Reshaping a nanobody against a bacterial antitoxin domain

The nanobody covered a largely nonpolar patch of helices and an adjoining loop on its target, a bacterial antitoxin Xre/MbcA/ParS-like toxin-binding domain-containing protein. All structures and outcomes here were computed rather than measured, so every statement about binding is a prediction.

Target sequence: MINNAISDSLINNFLGLFTDTGEVKIEETRNFLSLSKVELASAFGLSQDQIREERMAAKTKERFAELATALEYVAETFDGDKTKTSFWLNTPNPNFGGATPKSLIIKGRYQKLLKFILAAKQGY

Starting nanobody: QVQLQESGGGLVQAGGSLRLSCAASGSTFSDSAMGWYRQAPGKEREFVATISNSGSTNYADSVKGRFTISRDNAKNTVYLQMNSLKPEDTAVYYCAVGDLSGSSPLGLKVYWGQGTQVTVSS

Numbering runs sequentially along each chain, without an antibody scheme. Initially, the binder's third variable loop (CDR3) lay across target Phe78, Phe87 and Trp88, while its framework residues Tyr37, Phe47 and Trp112 met target Thr83, Phe87 and Asn90.

Round 1. Gly98Arg and Leu100Gly changed CDR3, where the glycine grazed target Phe87 and Thr91 and the leucine rested on target Thr91, Asn93 and Pro94. With the starting design as the baseline, the pair lowered predicted affinity and was dropped. No reliable pose emerged, so crowding by arginine and lost leucine packing were only possible explanations.

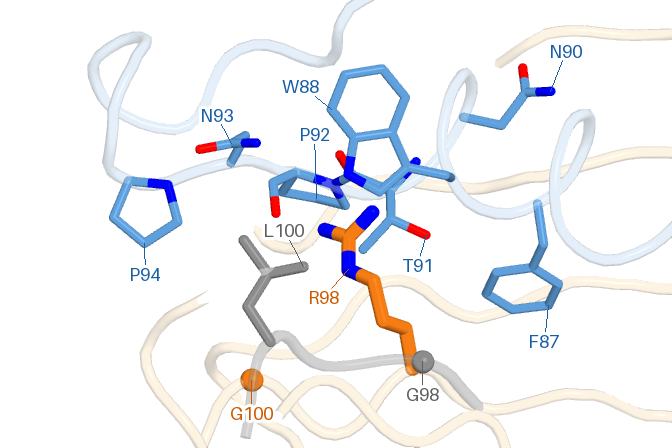
Gly98Arg and Leu100Gly are laid onto the earlier pose near target Phe87, Thr91 and Pro94, with old side chains gray, new ones orange and target residues blue. The close-ups each come from a single predicted structure, whose polar contacts are dashed; a bond that most other predictions lack is treated as absent in the text.

Round 2. Ala33Val changed a CDR1 residue that skimmed target Asn90, Thr91 and Pro92, and Val97Thr a CDR3 residue that grazed target Phe87. The variant's modelled affinity stayed about level with the baseline, which was retained. Binder Val33 packed against target Phe87, Thr91 and Pro92, while binder Thr97 remained peripheral. The added contacts brought no evident benefit.

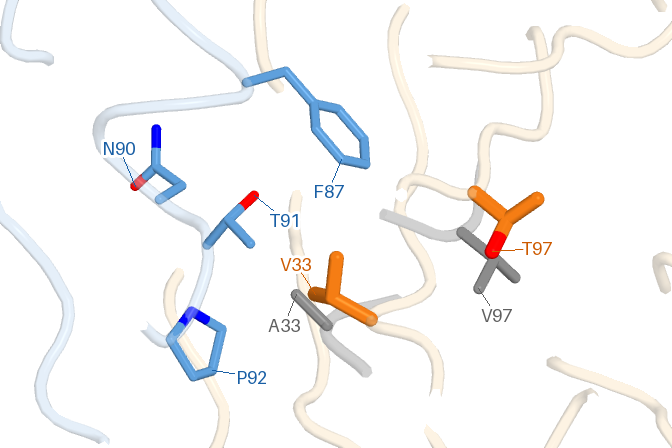
Ala33Val and Val97Thr appear beside target Phe87, Asn90, Thr91 and Pro92.

Round 3. Ala96Trp and Leu106Val altered CDR3, where the alanine sat on target Phe87 and the leucine met target Val74, Thr77, Phe78 and Trp88. The prediction read as a loss in affinity, and neither was kept. The complex could not be modelled confidently. Tryptophan may have been too bulky, or valine too short to fill the leucine's place.

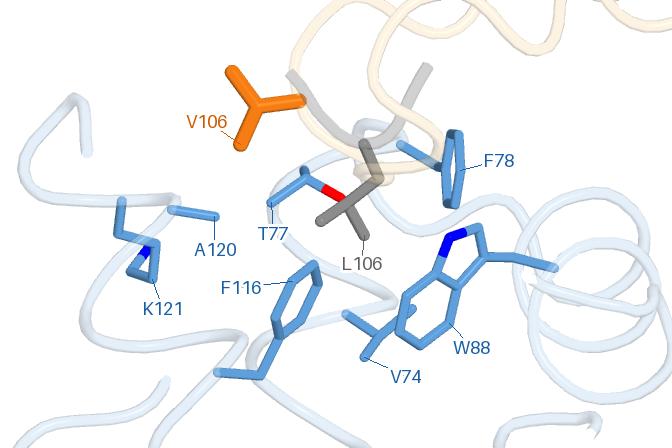
Leu106Val is shown among target Val74, Thr77, Phe78 and Trp88.

Round 4. Ser56Gln lengthened a CDR2 residue with no steady target contact, and Leu100Gln replaced the leucine on target Thr91, Asn93 and Pro94. Predicted binding went up, and this became the baseline. Binder Gln56 reached target Pro92 and Gly98, binder Gln100 only brushed target Pro94, and binder Tyr37 gained hydrogen bonds to target Ser86. The longer reach at position 56 plausibly helped, though the changes were not separated.

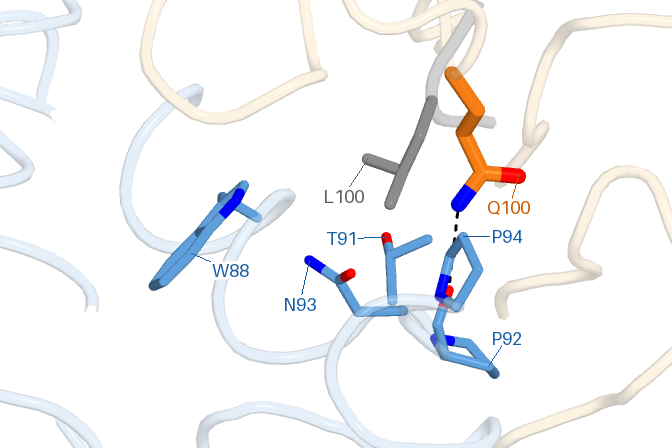
Leu100Gln is shown beside target Thr91, Asn93 and Pro94.

Round 5. Asn58Arg replaced a CDR2 residue that hydrogen-bonded to the backbone of target Asn90 and lay against target Pro92 and Thr100; Leu106Ile reshaped the side chain on target Val74 and Thr77. Together they sharply lowered predicted affinity and were discarded. No dependable structure resulted, but arginine may have broken the hydrogen bond, or isoleucine's earlier branching may have fitted poorly.

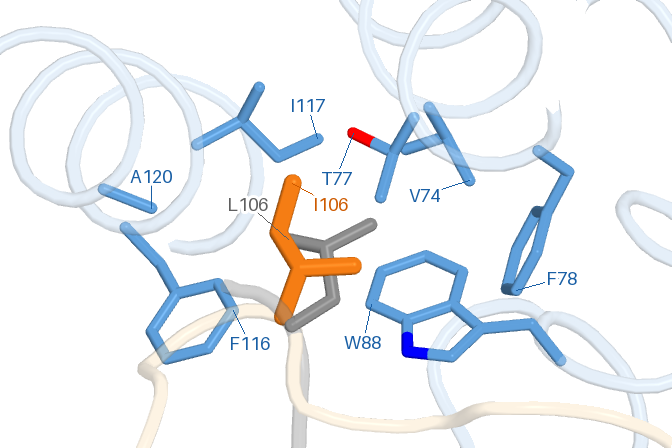
Leu106Ile appears near target Val74, Thr77 and Trp88.

Round 6. Thr50Leu changed a CDR2 residue that touched target Phe87 and Thr91 and hydrogen-bonded to the target's Asn90 backbone; Leu108Trp enlarged a CDR3 residue on target Trp88. The variant's expected affinity sank far below the baseline, which stood. Its placement was uncertain, and either larger side chain could have overfilled the interface.

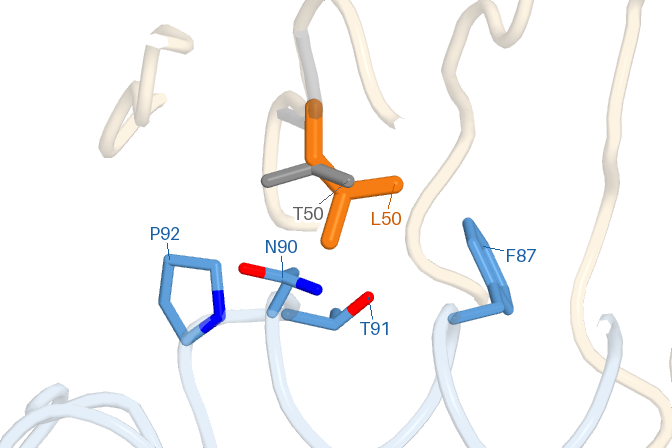
Thr50Leu is laid onto the earlier pose near target Phe87, Asn90 and Thr91.

Round 7. Gly98Asp and Pro105Thr replaced a CDR3 glycine grazing target Phe87 and a proline resting on target Thr77. The calculation pointed to a large loss in affinity, and both were dropped. There was no trustworthy pose to inspect. Glycine permits unusual backbone angles and proline restricts them, so either change might have reshaped the loop.

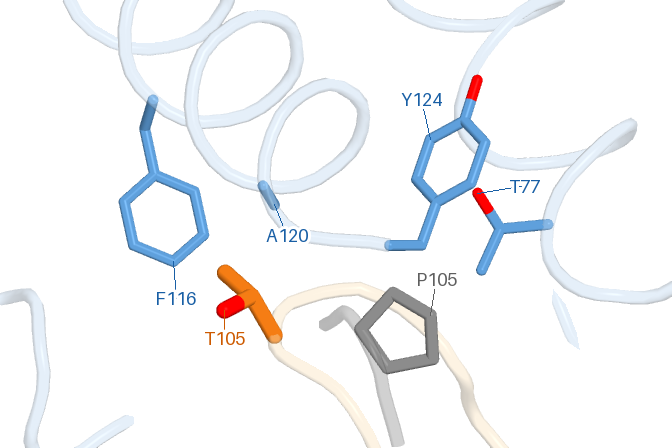
Pro105Thr is laid onto the earlier pose near target Thr77, Phe116 and Ala120.

Round 8. Ser52Pro altered a CDR2 contact with target Pro92, and Leu108Ile a CDR3 contact with target Trp88. Computed binding fell steeply, leaving the baseline in place. The binder found no convincing position. Proline may have strained CDR2, or isoleucine's branch near the backbone may have hindered packing.

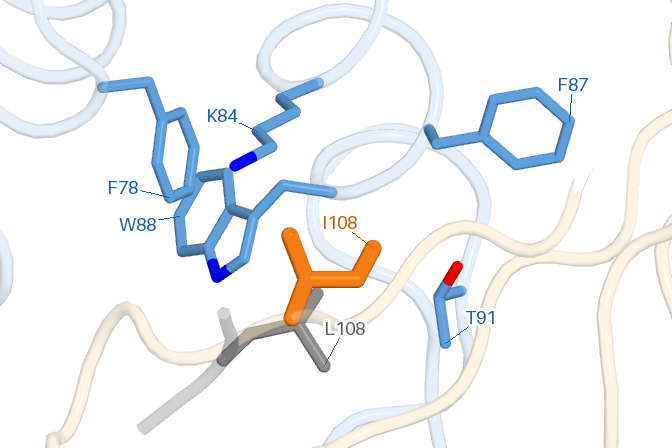
Leu108Ile is shown among target Phe78, Phe87 and Trp88.

Round 9. Ala33Arg replaced the alanine lightly touching target Phe87 and Thr91, and Pro105Ala the proline on target Thr77. The pair greatly reduced predicted affinity and was set aside. No reliable contacts could be read, but a long charged side chain beside an aromatic patch and a loosened CDR3 were both plausible costs.

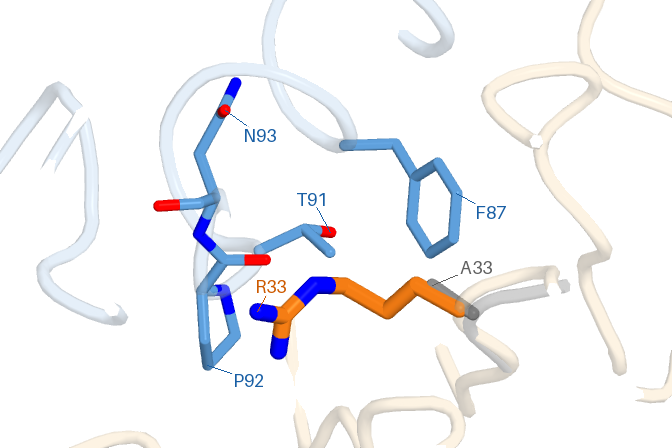
Ala33Arg is laid onto the earlier pose near target Phe87, Thr91 and Pro92.

Round 10. Met34Leu changed a CDR1 residue grazing target Phe87, and Gln56Asn shortened the side chain on target Pro92 and Gly98. The variant's modelled affinity sank below the baseline, and it was dropped. Binder Leu34 remained marginal, while binder Asn56 now scarcely reached those two loop residues. This suggested that the amide needed glutamine's extra length, although the CDR1 change could also have mattered.

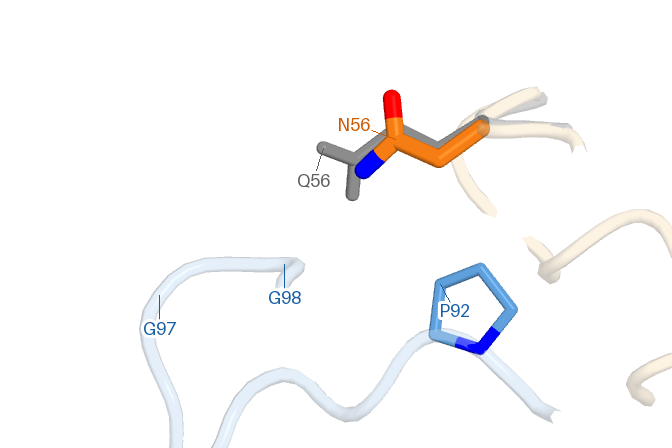
Gln56Asn appears beside target Pro92, Gly97 and Gly98.

Round 11. Gln56Ala trimmed the same contact with target Pro92 and Gly98. Val110Thr changed a CDR3 residue that lay on target Lys84 and Phe87 and hydrogen-bonded through its backbone to that lysine. The forecast was a loss in affinity, so the baseline stayed. Lost reach at position 56 was a possible cause, but no confident structure was available to check it.

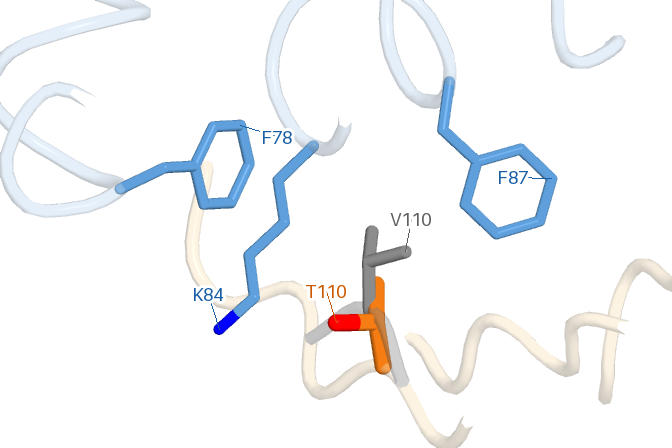
Val110Thr is shown near target Phe78, Lys84 and Phe87.

Round 12. Gly35Ser in CDR1 and Gly98Arg in CDR3 added side chains at two positions skimming target Phe87. Predicted binding went down, and neither was kept. The binder took a different pose, with its Ser35 hydrogen-bonded to target Asn12. Its Arg98 contacted target Leu10 and Tyr73 and formed a salt bridge with target Glu76, but approached the positively charged target Lys121. Perhaps the original pose lacked room for these side chains.

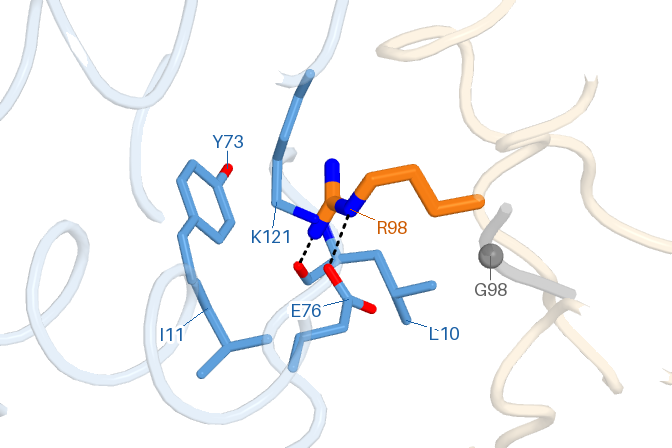
Gly98Arg appears near target Leu10, Tyr73, Glu76 and Lys121, with the old binder laid onto the new pose.

Round 13. Thr50Val removed the hydroxyl from the residue touching target Phe87, Thr91 and the Asn90 backbone; Leu108Met replaced the leucine on target Trp88. The pair raised predicted affinity and was carried forward. Binder Val50 kept the packing without the hydrogen bond, binder Met108 spread across target Phe78, Phe87, Trp88 and Thr91, and binder Pro105 met target Phe116. Flexible, unbranched methionine probably suited the aromatic cluster, while valine preserved threonine's size; either may have contributed.

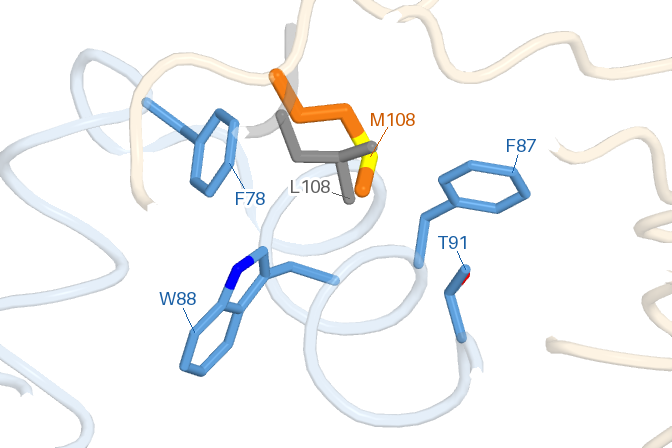
Leu108Met is shown among target Phe78, Phe87, Trp88 and Thr91.

Round 14. Ala33Leu enlarged the residue grazing target Phe87 and Thr91, and Leu106Lys replaced the leucine now on target Thr77, Trp88 and Ala120. The variant's expected affinity dropped far below the baseline, and it was discarded. Binder Leu33 packed against both its neighbours, but binder Lys106 made only glancing contacts, and binder Tyr37 lost a hydrogen bond to target Ser86. Lysine's charge likely suited this nonpolar site poorly, though the bulkier residue 33 could also have shifted the binder.

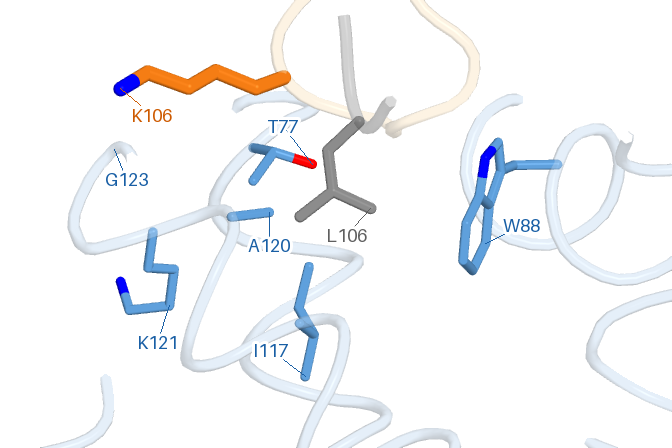
Leu106Lys appears near target Thr77, Trp88, Ala120 and Lys121.

Round 15. Gln100Leu and Met108Leu restored two original leucines, replacing a glutamine that brushed target Trp88, Asn93 and Pro94 and the methionine on the target's aromatic cluster. Computed binding went down, so the baseline held. Binder Leu108 kept the aromatic contacts but lost target Thr91, and binder Leu100 did not recover its early packing. The result supported glutamine, methionine or both.

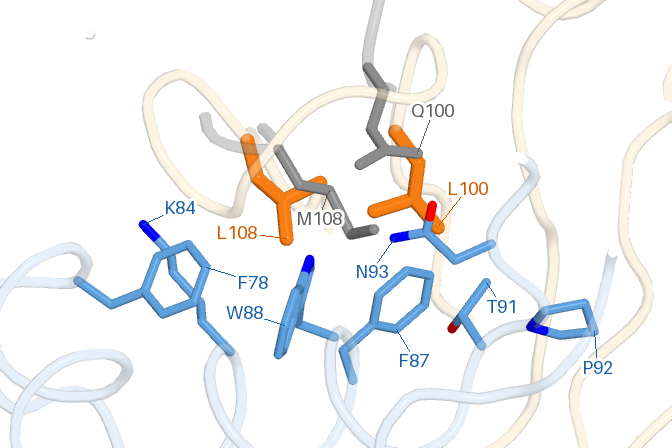
Met108Leu and Gln100Leu are shown near target Phe78, Phe87, Trp88 and Thr91.

Round 16. Ser52Leu enlarged the residue on target Pro92, and Val110Thr added polarity against target Lys84 and Phe87. Together they raised predicted affinity and entered the baseline. Both positions kept their partners and binder Trp112 gained target Phe87, while binder Arg45 lost target Thr83 and binder Met108 lost target Thr91. Leucine may have covered the proline ring better. Threonine's presence here also hinted that Gln56Ala had been the liability in round 11.

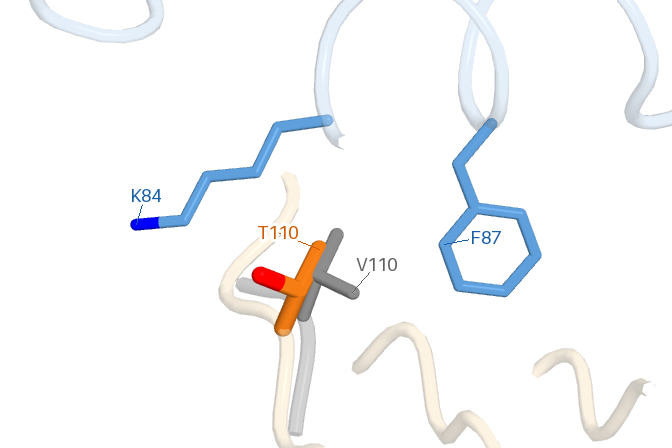
Val110Thr appears beside target Lys84 and Phe87.

Round 17. Phe29Leu changed a CDR1 residue without steady target contact, and Thr110Val restored valine against target Lys84 and Phe87. The variant's modelled affinity fell below the baseline, and it was dropped. Binder Leu29 stayed off the target and binder Val110 kept the same partners, but the binder's Trp112 lost target Phe87 as its Arg45 regained target Thr83. Threonine may have favored a better seating, though an internal effect of Phe29Leu could not be excluded.

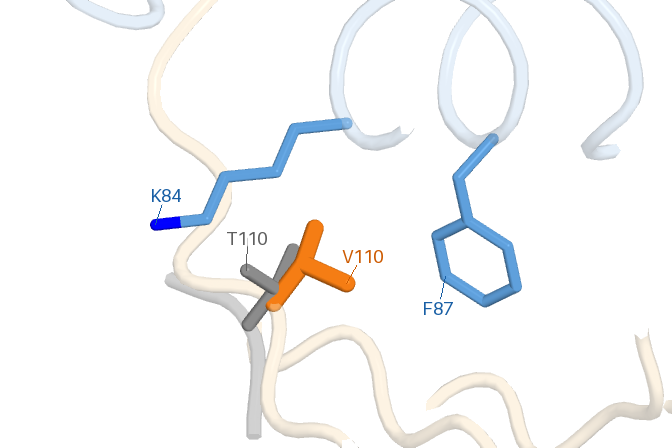
Thr110Val appears beside target Lys84 and Phe87.

The best design came from round 16 and was predicted to bind far better than the start. It carried Thr50Val, Ser52Leu, Ser56Gln, Leu100Gln, Leu108Met and Val110Thr.

Final nanobody: QVQLQESGGGLVQAGGSLRLSCAASGSTFSDSAMGWYRQAPGKEREFVAVILNSGQTNYADSVKGRFTISRDNAKNTVYLQMNSLKPEDTAVYYCAVGDQSGSSPLGMKTYWGQGTQVTVSS

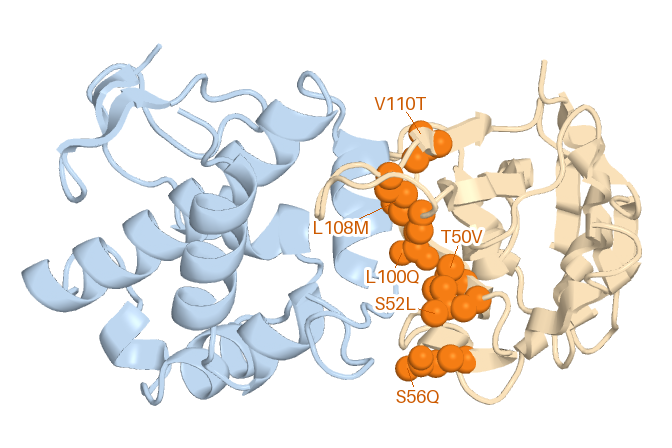
The whole final complex shows the target in pale blue and the binder in pale orange, with side chains that differ from the start as orange spheres.

The predictions favored nonpolar cover for target Phe78, Phe87 and Trp88, centred on the binder's flexible Met108. Binder Pro105 and Leu106 extended that cover to target Phe116, Ile117 and Ala120. Around target Phe87, the favored binder combined aromatic Tyr37 and Trp112 with small Ala33, Ala96 and Thr110. Along the target's Asn90 to Thr100 stretch, it offered aromatic Phe47, compact Val50, nonpolar Leu52, and the amides Gln56 and Asn58, which hydrogen-bonded to the target backbone.

The predictions disfavored variants with charge at binder positions 33, 58, 98 or 106, added bulk at 50 or 96, tryptophan or isoleucine at 108, a shortened residue 56, or a replacement for Pro105 or Leu106. Because the changes came in pairs, each single-position preference remained an inference.